Engineer: The target is a DUF2267 domain-containing protein from Streptomyces, with this sequence: MPPELTPDQVMRAVAALEAAWASDDDALATLVQSGHGERSLAELVAQYGASRLQTVVLVATGIAHLDGAEQQEALTQWREGPVSLVTSVAMTMMSGWARAAGEDVQSTGDLARHALQAILSFTAIGDDPQGVRSLFAYLREDAVAHSS

The starting design is a 76-residue minibinder: SSANGKPTPEEKAEMGREFDETFAEWKKLAAKAFKALDEMEEDPSKENEEEFLKEFRKNLKVELKAVKQAYKIIVN

Where do the two meet?

Analyst: Two binder helices lie across a mostly helical, largely nonpolar site. Helix 1 follows the target from Pro82 past Val86 and Met93 to Ala100. Helix 2 runs back over the target's Trp97, Asp110 and His114 toward Phe122 and Ala60. All structures and binding outcomes here are a computer model's predictions, not measurements.

Engineer: Call the best design so far the template, and compare each variant with it. What does the replacement F52I do in binder helix 2?

Analyst: It is expected to hurt. The binder's Phe52 rests against the target's Met93, Gly96 and Trp97, whereas isoleucine only grazes Ala100. The binder shifts, and helix 1 loses some contacts while its Trp26 gains Met93. A flat ring probably suits the space over Gly96, which has no side chain. Phe52 stays.

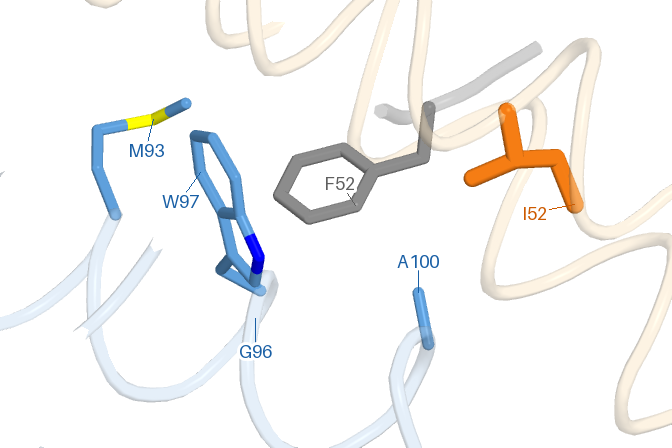
F52I, with the old side chain gray, the new one orange, and target residues Met93, Gly96, Trp97 and Ala100 blue. Dashes in these pictures mark polar contacts in a single prediction; the text counts only contacts that most of the models share.

Engineer: What about Y71L, near the end of helix 2?

Analyst: Predicted affinity decreases sharply. The binder's Tyr71 spans the target's Ala60, Ser121, Phe122 and Thr123. With leucine, the model cannot place the binder reliably, so there are no new contacts to read. The ring's reach or its hydroxyl may be needed, and the template keeps tyrosine.

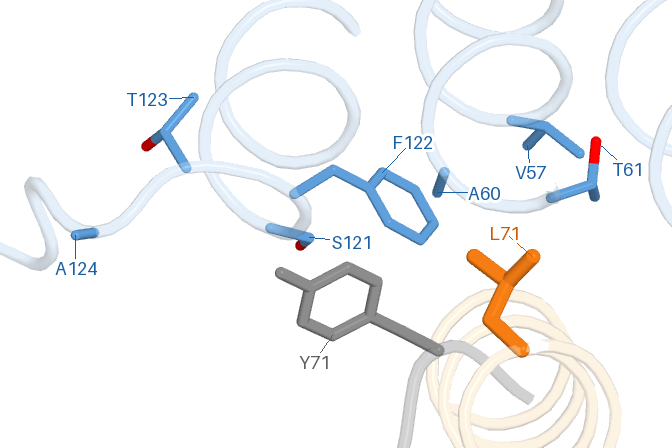
Y71L, with target residues including Ala60, Ser121, Phe122 and Thr123.

Engineer: And W26K, in helix 1?

Analyst: That variant is far less likely to bind, by the model. The binder's Trp26 covers the target's Leu85, Val86 and Val89, and the lysine version has no dependable binding position. Trading a broad ring for a charged chain probably leaves this hydrophobic patch poorly covered. Trp26 remains.

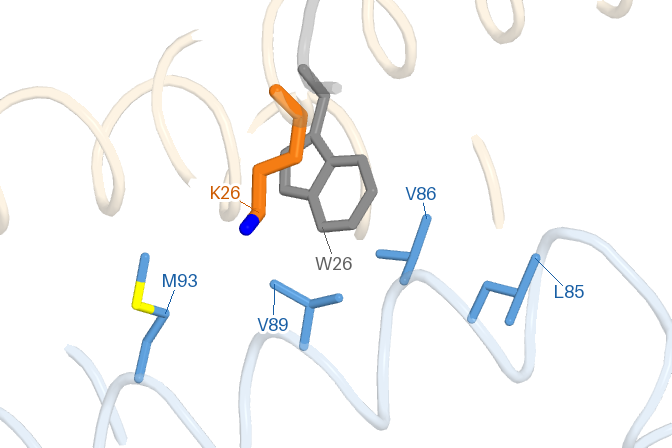
W26K beside the target's Leu85, Val86, Val89 and Met93.

Engineer: How does F56I fare in helix 2?

Analyst: The predicted effect is strongly positive, and this variant becomes the template. Both side chains touch the target's Met93 and Trp97, while the binder's Arg57 loses its contact with Trp97. The contacts alone don't explain the gain, though a smaller aliphatic group may fit more easily between those bulky neighbors.

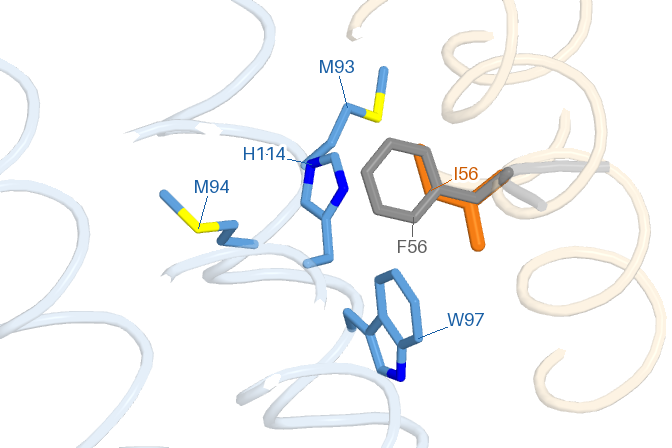
F56I among the target's Met93, Met94, Trp97 and His114.

Engineer: What happens with F23I, in helix 1?

Analyst: It is expected to hurt badly, so Phe23 stays. That binder ring lies against the target's Pro82, Leu85 and Val86, and isoleucine keeps only Pro82. Elsewhere, the binder's Ala70 gains Phe122. The cost could come from how isoleucine's branched shape sits in this template, and need not come from the lost contacts alone.

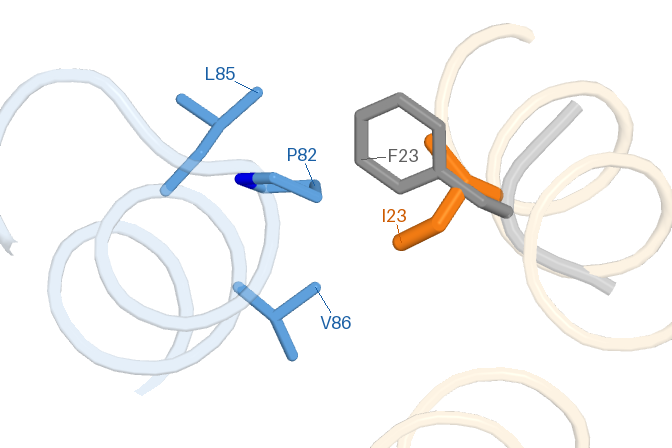
F23I with the target's Pro82, Leu85 and Val86.

Engineer: Back in helix 2, what does F52Q give?

Analyst: Predicted affinity decreases steeply. Where the binder's Phe52 covers the target's Met93, Gly96 and Trp97, glutamine yields no trustworthy arrangement of the complex. Taken with isoleucine, this suggests that both ring shape and nonpolar character matter here. The template is unchanged.

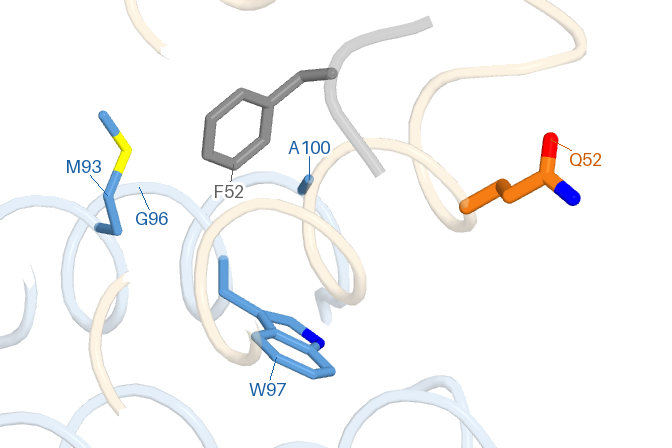
F52Q laid onto the earlier design's pose, with the target's Met93, Gly96, Trp97 and Ala100.

Engineer: And L64V, midway along helix 2?

Analyst: The predicted effect is strongly negative, and Leu64 is retained. Leucine reaches the target's His114, Gln117 and Ala118, but valine reaches only Gln117. Some contacts form elsewhere, yet the binder's Met40 loses Gly96 and its Phe52 loses Trp97. Valine is short and branches next to the backbone, which may suit this helical position poorly.

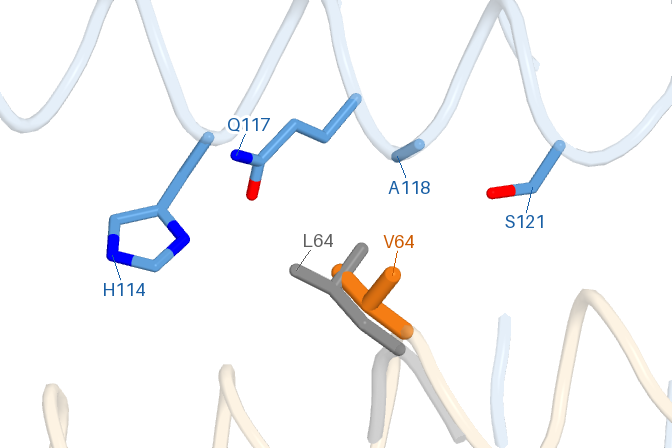
L64V near the target's His114, Gln117, Ala118 and Ser121.

Engineer: What comes of D38M, in helix 1?

Analyst: Predicted affinity is about the same. Neither aspartate nor methionine keeps a steady hold on the target, which probably explains why removing the charge matters so little. The binder's Phe34 loses the target's Val89 at no evident cost. The replacement is not carried forward.

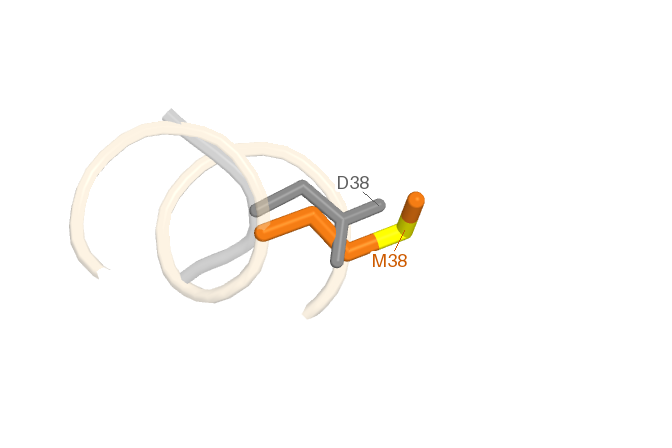
D38M, with no target residue close enough to be drawn.

Engineer: How about L60S, in helix 2?

Analyst: It is expected to help, and Ser60 joins Ile56 in the template. Serine touches the target's Trp97 and His114 just as leucine does, and the binder's Arg57 gains a hydrogen bond to the target's Ser107. A small polar side chain may ease crowding beside those rings and let the helix settle.

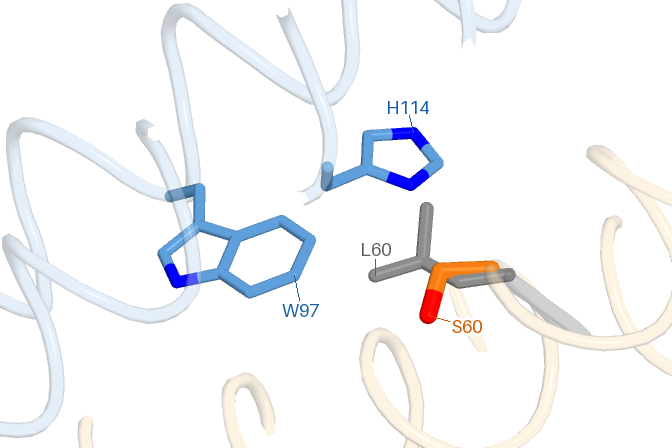
L60S beside the target's Trp97 and His114.

Engineer: What does F34L do in helix 1?

Analyst: The predicted effect is neutral. The binder's Phe34 meets the target's Val89 and Met93, and leucine keeps only Met93. Meanwhile the target's His114 gains a hydrogen bond from the binder's Ser60 and packing from its Glu63. A smaller hydrophobic residue seems adequate, but the template keeps Phe34.

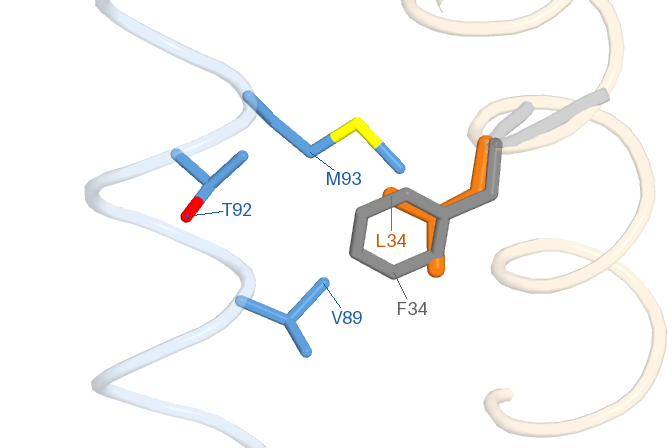
F34L with the target's Val89, Thr92 and Met93.

Engineer: And A66Y, in helix 2?

Analyst: By the model, it is about as likely to bind as the template. Alanine just brushes the target's Val86, while tyrosine lies against Val83 and Val86. However, the binder's Phe19 loses Pro82, and its Arg57 loses the bond to Ser107. The gains and losses may cancel, and Ala66 stays.

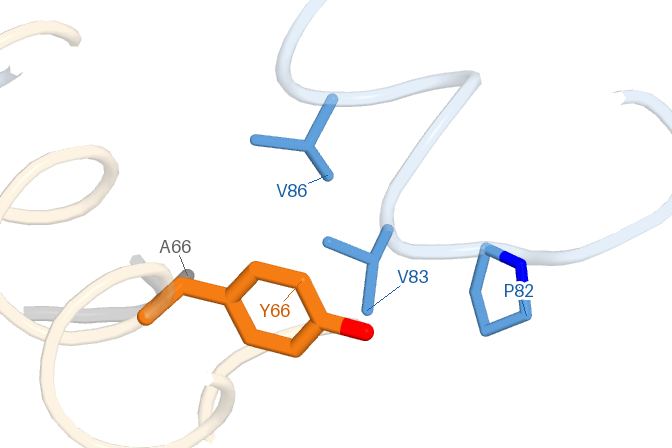
A66Y near the target's Pro82, Val83 and Val86.

Engineer: One position along, what about V67M?

Analyst: Predicted affinity increases, so Met67 enters the template. Valine touches the target's Ser121 and Phe122. Methionine gives up Ser121, keeps Phe122 and extends to Val86, Thr87 and Ala118, so its long, flexible chain probably fills a recess between target helices. Elsewhere, the binder's Ser60 gains a hydrogen bond to His114, its Lys68 meets Ser121, and its Tyr71 reaches Ala124.

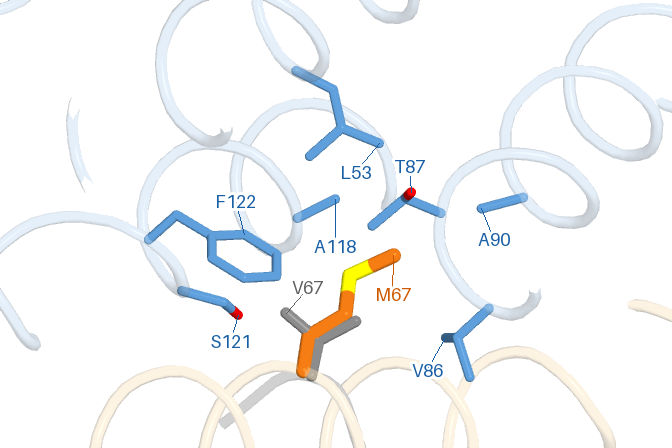
V67M among target residues including Val86, Thr87, Ala118, Ser121 and Phe122.

Engineer: What does S2E do, in the binder's opening loop?

Analyst: It is expected to make little difference. Neither serine nor glutamate has a lasting contact with the target, so the added charge appears to have no partner. The template keeps Ser2.

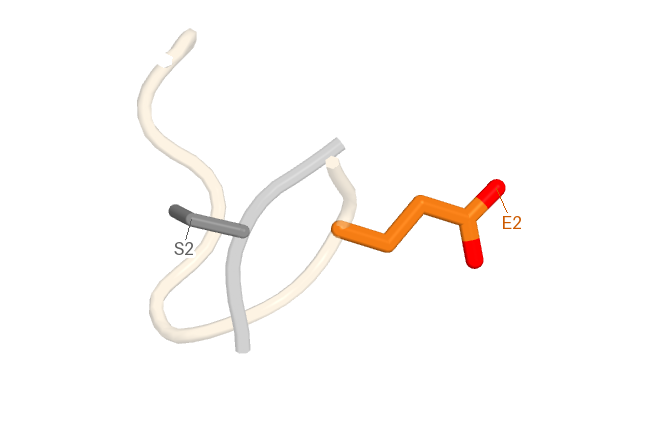
S2E, with no target residue near enough to show.

Engineer: How does I56L compare, in helix 2?

Analyst: Predicted affinity holds roughly level, and Ile56 stays. Both isomers sit against the target's Met93 and Trp97. The binder's Phe52 trades Trp97 for Ala100, its Met40 loses Arg99, and its Arg57 loses the Ser107 bond. Medium aliphatic size seems to matter more here than where the chain branches.

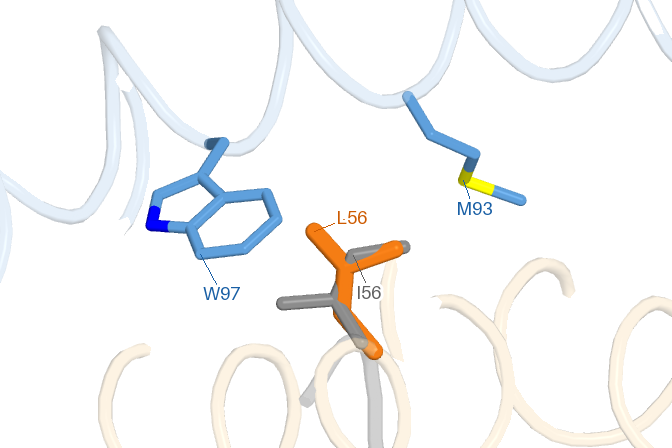
I56L beside the target's Met93 and Trp97.

Engineer: And F23S, in helix 1?

Analyst: The predicted effect is negligible, so the template stands. Serine gives up the ring's contacts with the target's Pro82, Leu85 and Val86. Other contacts shuffle: for instance, the binder's Leu53 gains Ser107 and its Met67 loses Thr87. This doesn't explain the contrast with F23I. Ser60 and Met67 may make the ring dispensable, or isoleucine may carry a penalty of its own.

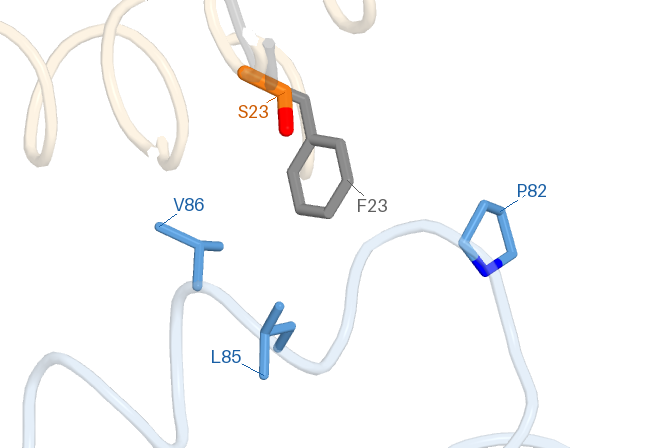
F23S with the target's Pro82, Leu85 and Val86.

Engineer: What about E49H, near the start of helix 2?

Analyst: By the model, binding is about equally likely. Glutamate and histidine both touch the target's Ala100, which suggests that this edge position needs no negative charge. The binder's Phe52 gains Ala100, while its Met40 loses Arg99 and its Ile74 loses Ala60. Glu49 remains.

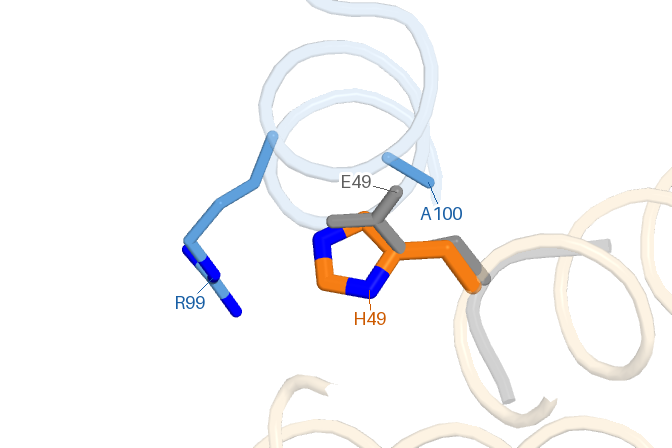
E49H near the target's Arg99 and Ala100.

Engineer: What happens with R57K, in the same helix?

Analyst: Predicted affinity hardly moves, and Arg57 stays. Arginine forms a salt bridge with the target's Asp110 and a hydrogen bond to Ser107. Lysine loses that bond but keeps the bridge and rests against Asp110. Either positive side chain appears to serve.

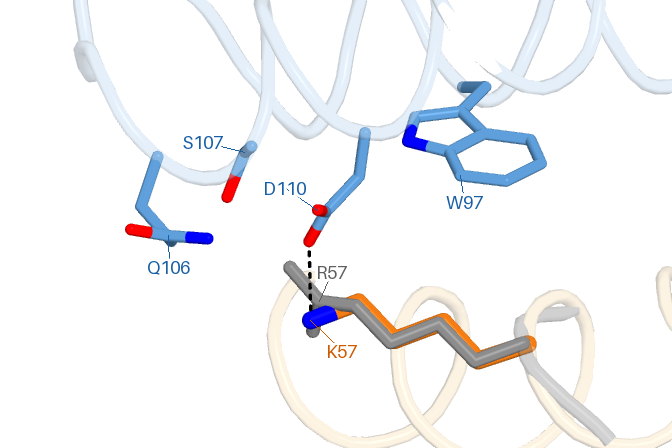
R57K with the target's Trp97, Gln106, Ser107 and Asp110.

Engineer: And L64E, also in helix 2?

Analyst: It is expected neither to help nor to hurt, so Leu64 stays. Glutamate loses the target's Ala118, but keeps His114 and Gln117 and adds a hydrogen bond to His114. Among other shifts, the binder's Ser60 loses its own bond to that histidine. Set beside valine, which comes from an earlier template, this suggests that reach matters more than hydrophobicity.

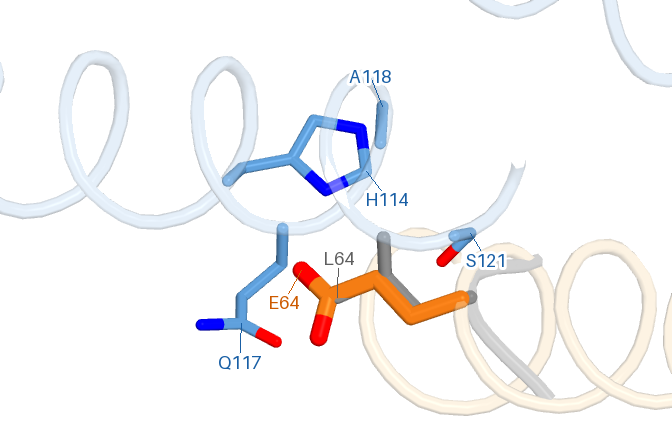
L64E near the target's His114, Gln117, Ala118 and Ser121.

Engineer: Which design comes out best overall?

Analyst: The one carrying F56I, L60S and V67M, which by the model is far more likely to bind than the start and has a confidently predicted interface. Its sequence is: SSANGKPTPEEKAEMGREFDETFAEWKKLAAKAFKALDEMEEDPSKENEEEFLKEIRKNSKVELKAMKQAYKIIVN

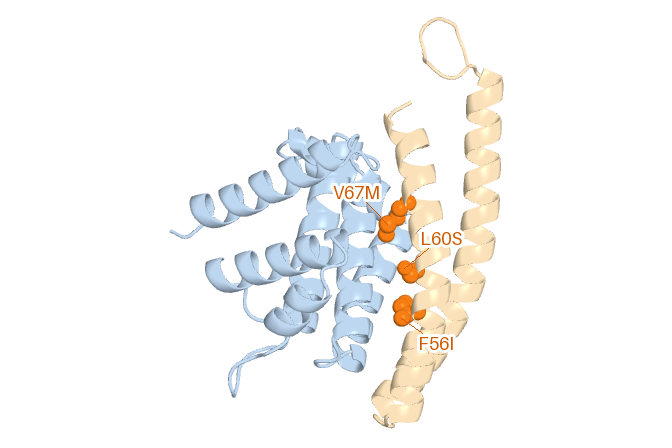
The whole final complex, with the target pale blue, the binder pale orange, and side chains that differ from the start as orange spheres.

Engineer: So what does this target want from a binder?

Analyst: The predictions favor aromatic anchors on the binder: Trp26 over the target's Leu85, Val86 and Val89, Phe52 over its Met93, Gly96 and Trp97, and Tyr71 beside its Ala60 and Phe122. Between the anchors, they favor matching size to space. That means a medium aliphatic residue at binder position 56, a small one such as serine at 60 beside the target's Trp97 and His114, and a long nonpolar methionine at 67.

Binder position 64 accepts leucine or glutamate, both of which reach the target's His114, and position 57 pairs with Asp110 through either arginine or lysine. Positions 2, 34, 38, 49 and 66 tolerate the replacements described, with no predicted gain.

The predictions argue against swapping the anchors for aliphatic or polar side chains, against bulk at 56 and 60, and against valine at 64 or isoleucine at 23, although serine at 23 is tolerated in the later template. Extra contacts at one position are no assurance of higher predicted affinity, since the rest of the interface can shift in response.